# Minibinder variants against a Burkholderia amidohydrolase

Target, an amidohydrolase from Burkholderia: MKIFVDGVPESKTAALLEPYAGTDDCGLALWSLDALDEICLLADTAGFDLHFHTLADRAVRMTLDALEYVQIRNGRRDRRAQLAHLQLVDPADMGRFNRLGAIASVQTLWTAAREQQQLYRDLLGAERAKHNYPFPSLRNAGAMLAAGSDRSVSTMDPMQIIQTGVTHRLIDPPDSPPWNPHERLDLLTMLEAYTVNTAYALRFDDCTGSLEAGKDASLAIRDRNPFDHPVGTFAQTRVIETYFRGEVVYAAPGRAD

Starting minibinder, 63 residues: HRPLYLILYRNKDGDDIVRVIDQDGDIHLLKSENLRAKHEEDDPNILIIYDKKTGEKVILRAQ

Co-folded model of the target and the binder:
């Protein structure tokens, strides 16, 4: 079950703890606390896995409060609830991901949106905008980061998304200034997000997501080891072959003559 | 089955709407203020989302 708790800052529908700059408007908080809590409780009882669109800090707070409400009433279980987007997260909530077993579903392509950076400063104020997409802070507070699914990005090479997350720079031009360089992730964290942590989030961790005894072999063979190359070149990495459950499902052209 | 989506938005008339896209892909538009949920009386594995004013309902299972 995917629940949209808020919208986006561009239309002032992201739900904020403090108002949009220069306004009294805290955005779109269409879920009452009681309604969100009750929907989540009944869905959890019915066996649904809960996934949330949570762009801004009030939406994140409401969602974590609902997950806590569910845990108190239905007890602990392996829920693997996912909160996606996470453009703004209040520091007081960052440790709650770990305590509630909630997964931060991250998309790092947006961390280099140079033109959108000024829009976010105008909407959120400079202080909040410089802490957008606080993924290292979430990880350091104990949250699991998993690669998010986004329809507009699902056709892109994961290495392009990883490069943006580790550099906070545009892929083209690659020497663009980083947006929030203190919120950059390291390569190992991004690779774990795309592999083992996403398999966990999707409940495939007992059969894929790592190369271990008793797991199905699902992997992609690349033309280079990204750890041996500059971070600004990750997007040039090509897939040579892709295996799914021990079988080749993709092979790059031009190798077999 | 397709994923179940609950999407909250404000329409052009200023009404707060929950768009429910059920597992068959059918779209249900319920006013947020009237949206309620319950289980089927004899089966807690059945989630019912309904509008308390109109009685429109969506019947949902996790599996």
């Amino acid at each position: 079950m995917k629940i949209f708790v808020d919208g986006v800052p561009e239309s002032k529908t992201a739900a904020l703890l403090e108002p949009y700059a220069g306004t009294d408007d805290c955005g779109l908080a269409l879920w009452s606390l009681d309604a969100l809590d009750e929907i989540c409780l009944l869905a959890d009882t019915a066996g649904f896995d809960l996934h949330f669109h949570t762009l801004a800090d009030r939406a994140v707070r409401m969602t974590l409060d609902a997950l806590e409400y569910v845990q108190i009433r239905n007890g602990r279980r392996d829920r693997r609830a996912q909160l996606a987007h996470l453009q703004l997260v209040d520091p007081a909530d960052m440790g709650r991901f770990n305590r509630l077993g909630a997964i931060a579903s991250v998309q790092t392509l947006w961390t280099a949106a140079r033109e959108q950076q000024q829009l976010y400063r105008d909407l959120l104020g400079a202080e909040r905008a410089k802490h957008n997409y606080p993924f290292p802070s979430l990880r350091n507070a104990g949250a699991m980061l998993a690669a998010g699914s986004d329809r507009s990005v699902s056709t892109m090479d994961p290495m392009q998304i990883i490069q943006t997350g580790v550099t906070h720079r545009l892929i083209d031009p690659p020497d663009s200034p980083p947006w929030n360089p203190h919120e950059r992730l390291d390569l190992l964290t991004m690779l774990e997000a795309y592999t083992v942590n996403t398999a966990y989030a999707l409940r495939f961790d007992d059969c894929t997501g790592s190369l271990e005894a008793g797991k199905d072999a699902s992997l992609a063979i690349r033309d280079r080891n990204p750890f041996d190359h500059p971070v600004g070149t990750f997007a040039q990495t090509r897939v040579i072959e892709t295996y799914f459950r021990g079988e080749v499902v993709y092979a790059a052209p031009g190798r077999a003559d | 089955h397709r994923p179940l989506y609950l999407i909250l938005y404000r329409n052009k008339d200023g009404d707060d709407i929950v768009r429910v896209i059920d597992q068959d892909g059918d779209i249900h538009l319920l006013k947020s203020e009237n949206l309620r949920a319950k289980h089927e009386e004899d089966d807690p594995n059945i989630l019912i989302i309904y509008d308390k004013k109109t009685g429109e309902k969506v019947i949902l299972r996790a599996q």

The site comprised the target's N-terminal strand (M1 to F4), a loop carrying L28, L30 and W31, and a helical face from A35 to A46, followed by G47 and F48. The binder's first strand paired with the target strand through backbone hydrogen bonds, while its later strands covered the helix and F48.

All structures and outcomes described here were predicted by computation, and none was measured. Each mutant was built on the best design so far, called the baseline, and compared with it.

## The target loop around W31

L8F/S32T was predicted to bind more weakly than the starting design. Binder L8, in the first strand, had rested against target L30 and W31, while the loop residue S32 only grazed L30. The mutant could not be placed reliably on the target. Phenylalanine may have been too bulky beside the loop, but neither replacement was tested alone.

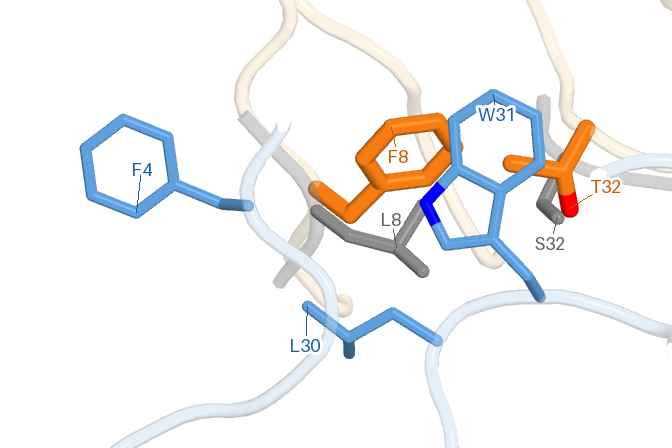
L8F/S32T near target F4, L30 and W31, with old side chains in gray, new ones in orange and target residues in blue. Here and below, any dashes link polar atoms that lie close in one sampled model; some don't hold up in repeat predictions, and the text doesn't count them.

V18L/S32M was predicted to bind far more tightly and became the baseline. In the binder's second strand, V18 had made no consistent contact, whereas the longer leucine reached target W31. Binder M32 lay at the fringe of target W31 and A35, and binder L35 lost its contact with target I39. Better nonpolar cover for the tryptophan ring was a plausible cause, although the gain belonged to the pair.

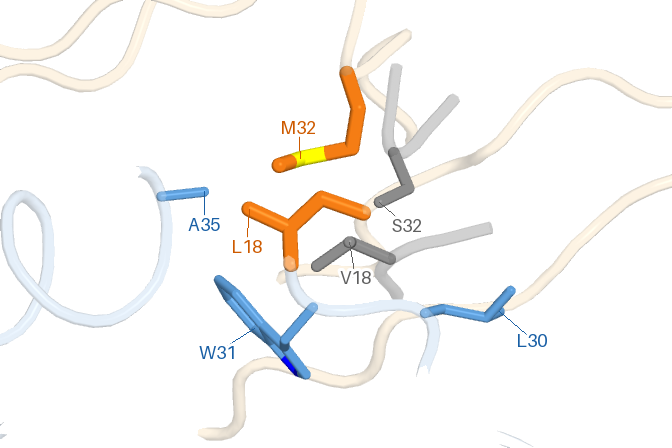
V18L/S32M with target L30, W31 and A35.

## The paired strands and their flanks

L6T was predicted to destabilize the complex severely. Binder L6 had formed backbone hydrogen bonds with target K2 and F4, with its side chain nestled among M1, I3 and W31. With threonine, no dependable binding mode emerged. Threonine generally suits strands and keeps the same backbone groups, so the loss probably arose from putting a shorter, more polar side chain into a hydrophobic patch.

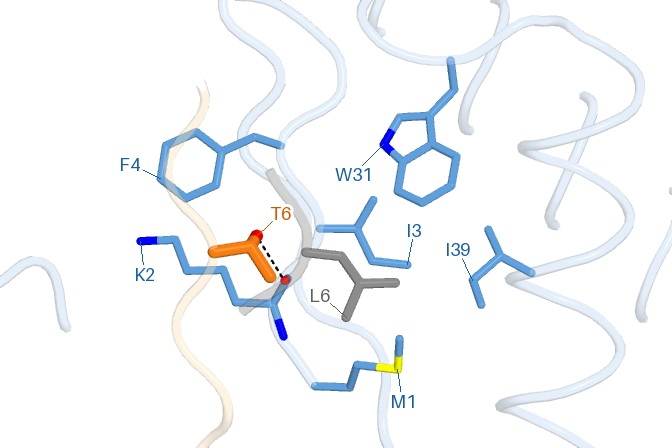
L6T with target M1 to F4, W31 and I39.

M32L was predicted to be deleterious, and methionine was retained. The binder loop residue exchanged light contact with target W31 and A35 for equally light contact with L30. Methionine's flexible, unbranched chain may have reached toward the tryptophan more easily, but such marginal contacts explained little.

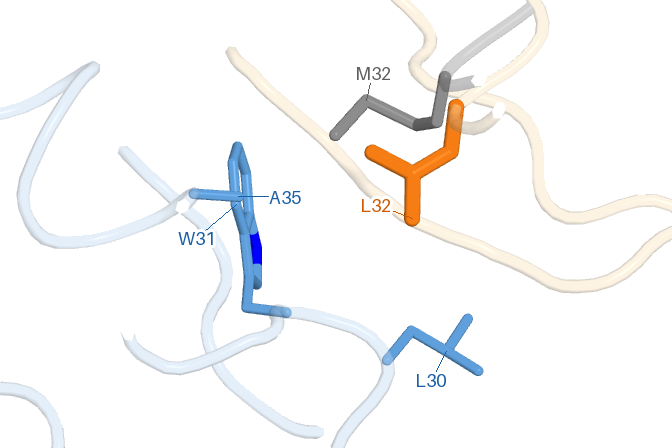
M32L beside target L30, W31 and A35.

Much weaker binding was predicted for L6R/A37F. Binder A37, in the fourth strand, had only skimmed target I39 and L42, and the mutant's placement was too uncertain to assign new contacts. Burying a charged arginine where leucine had met target M1, I3 and W31 seemed the likelier problem.

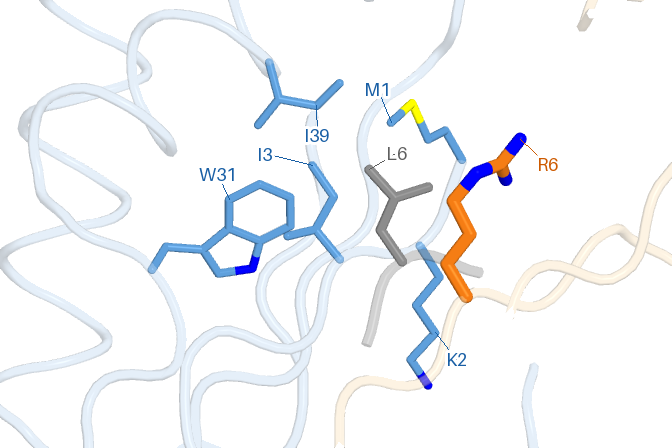
L6R among target M1, K2, I3, W31 and I39.

H39Y/P44I was predicted to be strongly deleterious. Binder H39, in the fourth strand, had hydrogen-bonded to the backbone of target L42 and leaned on L42 and T45, while the loop residue P44 brushed T45 and A46. No reliable complex was obtained. The larger tyrosine might have disrupted the hydrogen bond, or removing proline might have loosened the binder loop.

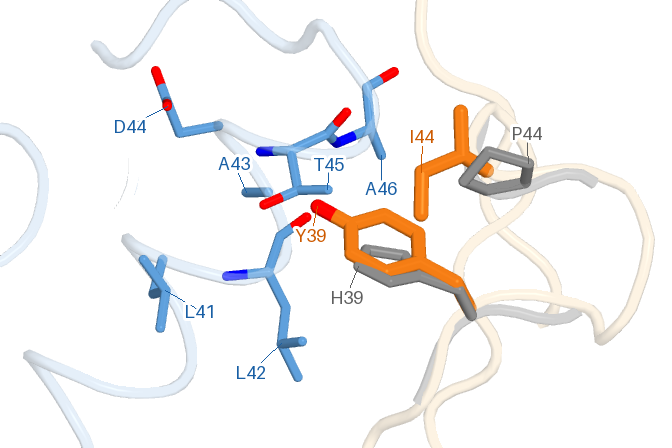
H39Y/P44I laid onto the earlier design's pose, with target L41 to A46.

For L6G/L47V, the prediction was a greatly destabilized complex, with no well-defined binder position. Glycine removed the side chain that had met target M1, I3 and W31. Valine shortened a fifth-strand residue that had covered target L42, A43 and F48. Both replacements took away hydrophobic bulk, and glycine also tends to weaken strands, so either could have contributed.

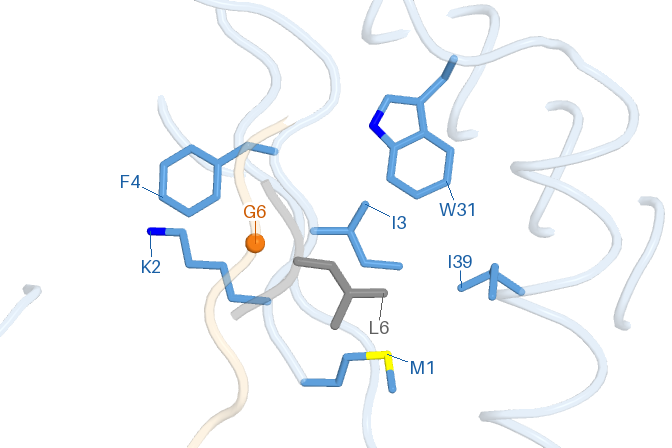
L6G laid onto the earlier design's pose, with target M1 to F4, W31 and I39.

L6F/R61H was also predicted to bind far more weakly. Binder R61, in a loop, had made only glancing contact with target F48, and the mutant gave no trustworthy arrangement. Phenylalanine preserved the hydrophobic character of position 6, suggesting that size and shape mattered there too, although an effect of R61H was not excluded.

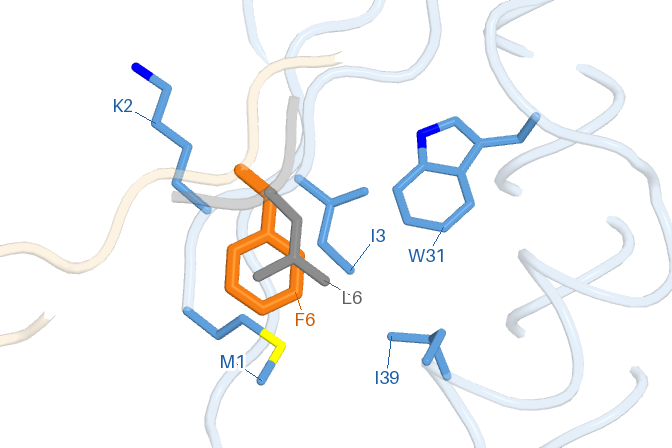
L6F with target M1, K2, I3, W31 and I39.

## Along the target helix

A37F/K38Y was predicted to stabilize the complex, and both replacements joined V18L/S32M in the baseline. Where alanine had scarcely reached the helix, binder F37 lay against target E38 and I39, and binder L6 also gained contact with I39. Binder position 38 stayed at the margin of target L42 as either lysine or tyrosine. The contacts pointed to added helix coverage without separating the two replacements. The result also supported L6R as the main liability in L6R/A37F.

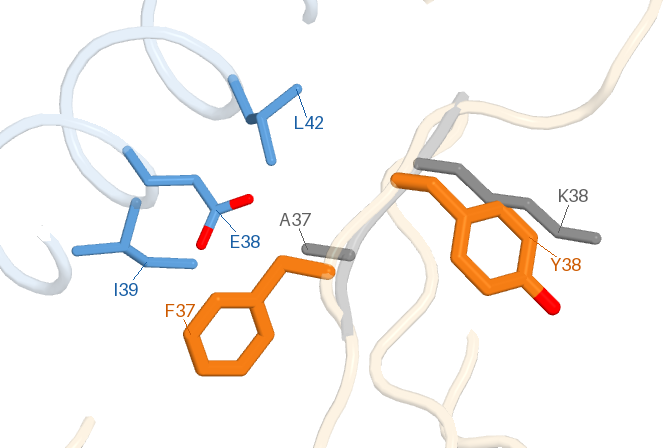
A37F/K38Y with target E38, I39 and L42.

N45D was predicted to be neutral and was not carried forward. Both side chains at this binder loop position only grazed target T45 and A46, so the new charge probably remained exposed to solvent.

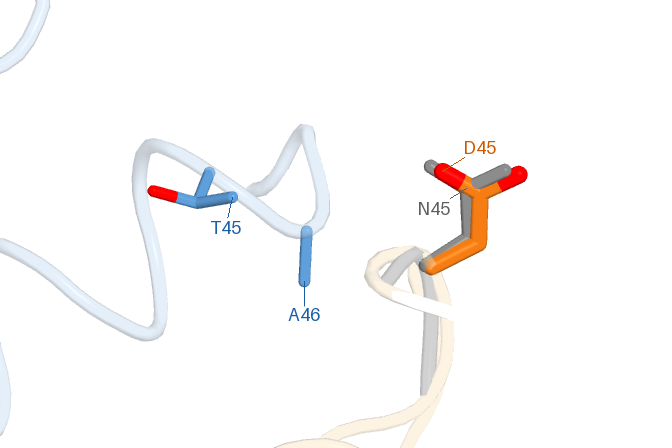
N45D beside target T45 and A46.

## Between the target strand and loop

L8P was predicted to be beneficial and entered the baseline. Binder P8 kept leucine's contacts with target L30 and W31 and added F4. Elsewhere, binder M32, F37 and L47 gained contact with target L30, A35 and I39, respectively, while binder L4 lost target M1. Proline often disrupts strands, but here it lay beyond the residues that hydrogen-bonded to the target strand. Its compact ring may have let the binder settle more closely.

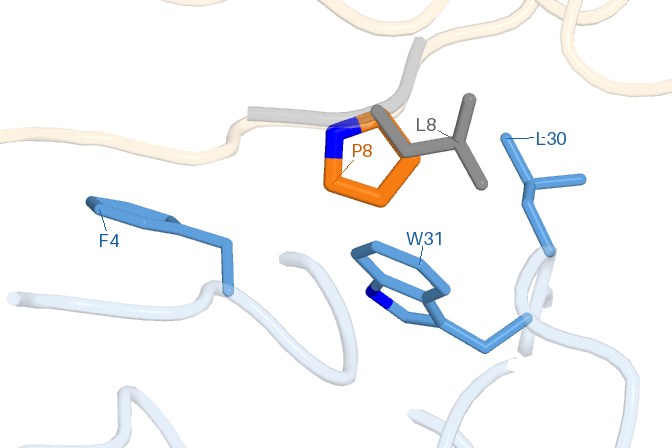
L8P with target F4, L30 and W31.

P8I/N45W was predicted to bind much more weakly than this new baseline. Binder I8 retained target L30 and W31 but lost F4, and W45 remained as peripheral to target T45 and A46 as asparagine had been. Binder M32 lost its packing against target L30 and W31, and F37 lost A35, although binder L4 regained target M1. This partial reversal of the previous changes implicated the removal of proline, though a cost from tryptophan remained possible.

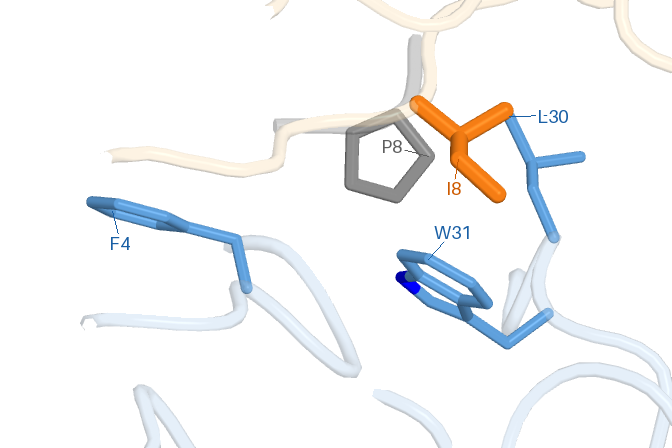
P8I with target F4, L30 and W31.

## Across the helix face and strand edge

L4I/F37P left predicted binding about the same, and the baseline was kept. Binder I4 preserved the backbone hydrogen bond to target K2 and the contact with F48, and added M1. Binder P37 still met target E38 and I39 but traded W31 and A35 for L42. Binder H39 lost its hydrogen bond and packing with target L42, while binder I49 replaced L47 against target I39. The gains and losses may have cancelled, and the H39 hydrogen bond appeared dispensable in this setting.

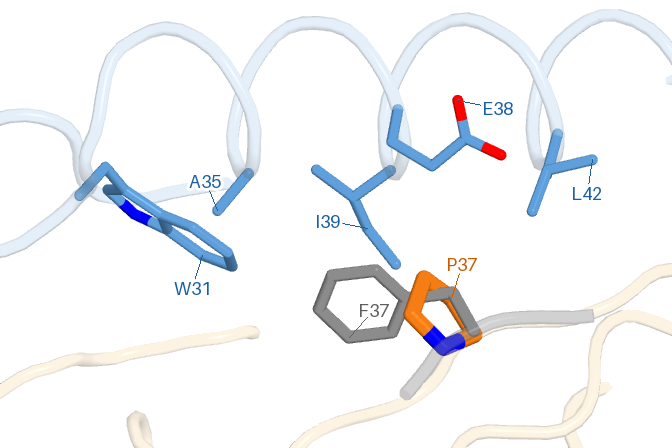
F37P with target W31, A35, E38, I39 and L42.

A neutral effect was predicted for F37A/H39N, which was not adopted. Binder A37 only skimmed target I39 and L42, while N39 reproduced histidine's hydrogen bond to L42 and its packing against L42 and T45. Binder L6 and L47 lost target I39. In return, binder L4 reached target M1, L35 reached W31, and N45 hydrogen-bonded to the backbone of A46. Asparagine seemed a workable polar substitute, and the new contacts may have offset the missing phenyl ring.

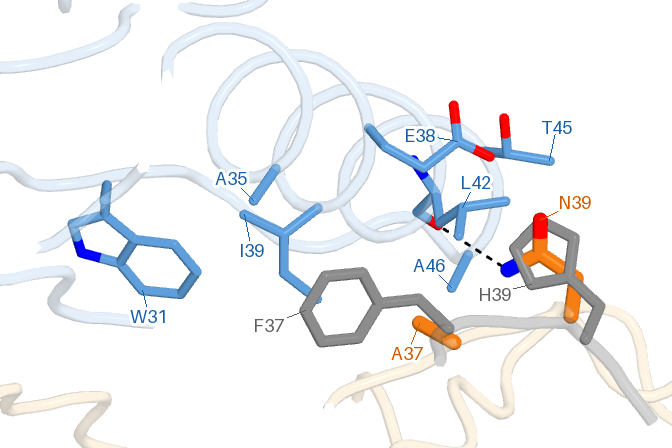
F37A/H39N with target W31, A35, E38, I39, L42, T45 and A46.

I7Y/R10K was predicted to destabilize the complex. In the binder's first strand, Y7 lay against target F4 as isoleucine had. Binder R10 had brushed target L28 and L30, whereas K10 brushed only L30, and binder L4 regained target M1. These small differences did not explain the outcome.

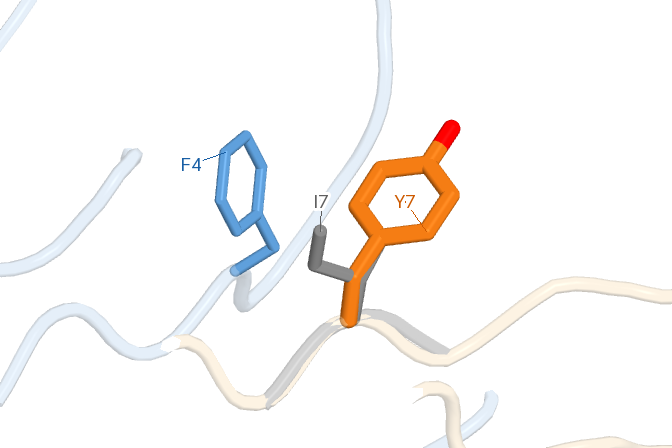
I7Y beside target F4.

## The whole interface

The best design carried L8P/V18L/S32M/A37F/K38Y and was predicted to bind far more tightly than the start, with a confidently modelled interface.

Final sequence: HRPLYLIPYRNKDGDDILRVIDQDGDIHLLKMENLRFYHEEDDPNILIIYDKKTGEKVILRAQ

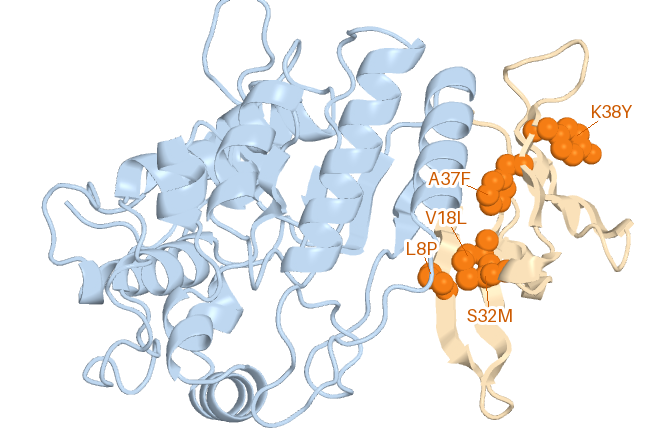
The final complex, with the target in pale blue, the binder in pale orange and side chains that differ from the start as orange spheres.

The predictions favored a binder strand paired with target K2 and F4, with leucine at position 6 filling the adjacent hydrophobic patch. Around target W31, they favored a compact proline at binder position 8 and the nonpolar pair L18 and M32. Hydrophobic binder residues L4, L47, L60 and A62 covered target F48, though their individual roles were not isolated. Along the helix, binder F37 and Y38 were favored together, but proline or alanine at 37 and asparagine in place of H39 were tolerated in the combinations tried.

The clearest thing to avoid was replacing binder L6, since every mutant with a smaller, polar, charged or aromatic residue there was predicted to bind far more weakly. Leucine at 32 was also disfavored. Phenylalanine or isoleucine at 8, tyrosine at 7 or 39, and valine at 47 warranted caution, although each was seen only alongside another replacement.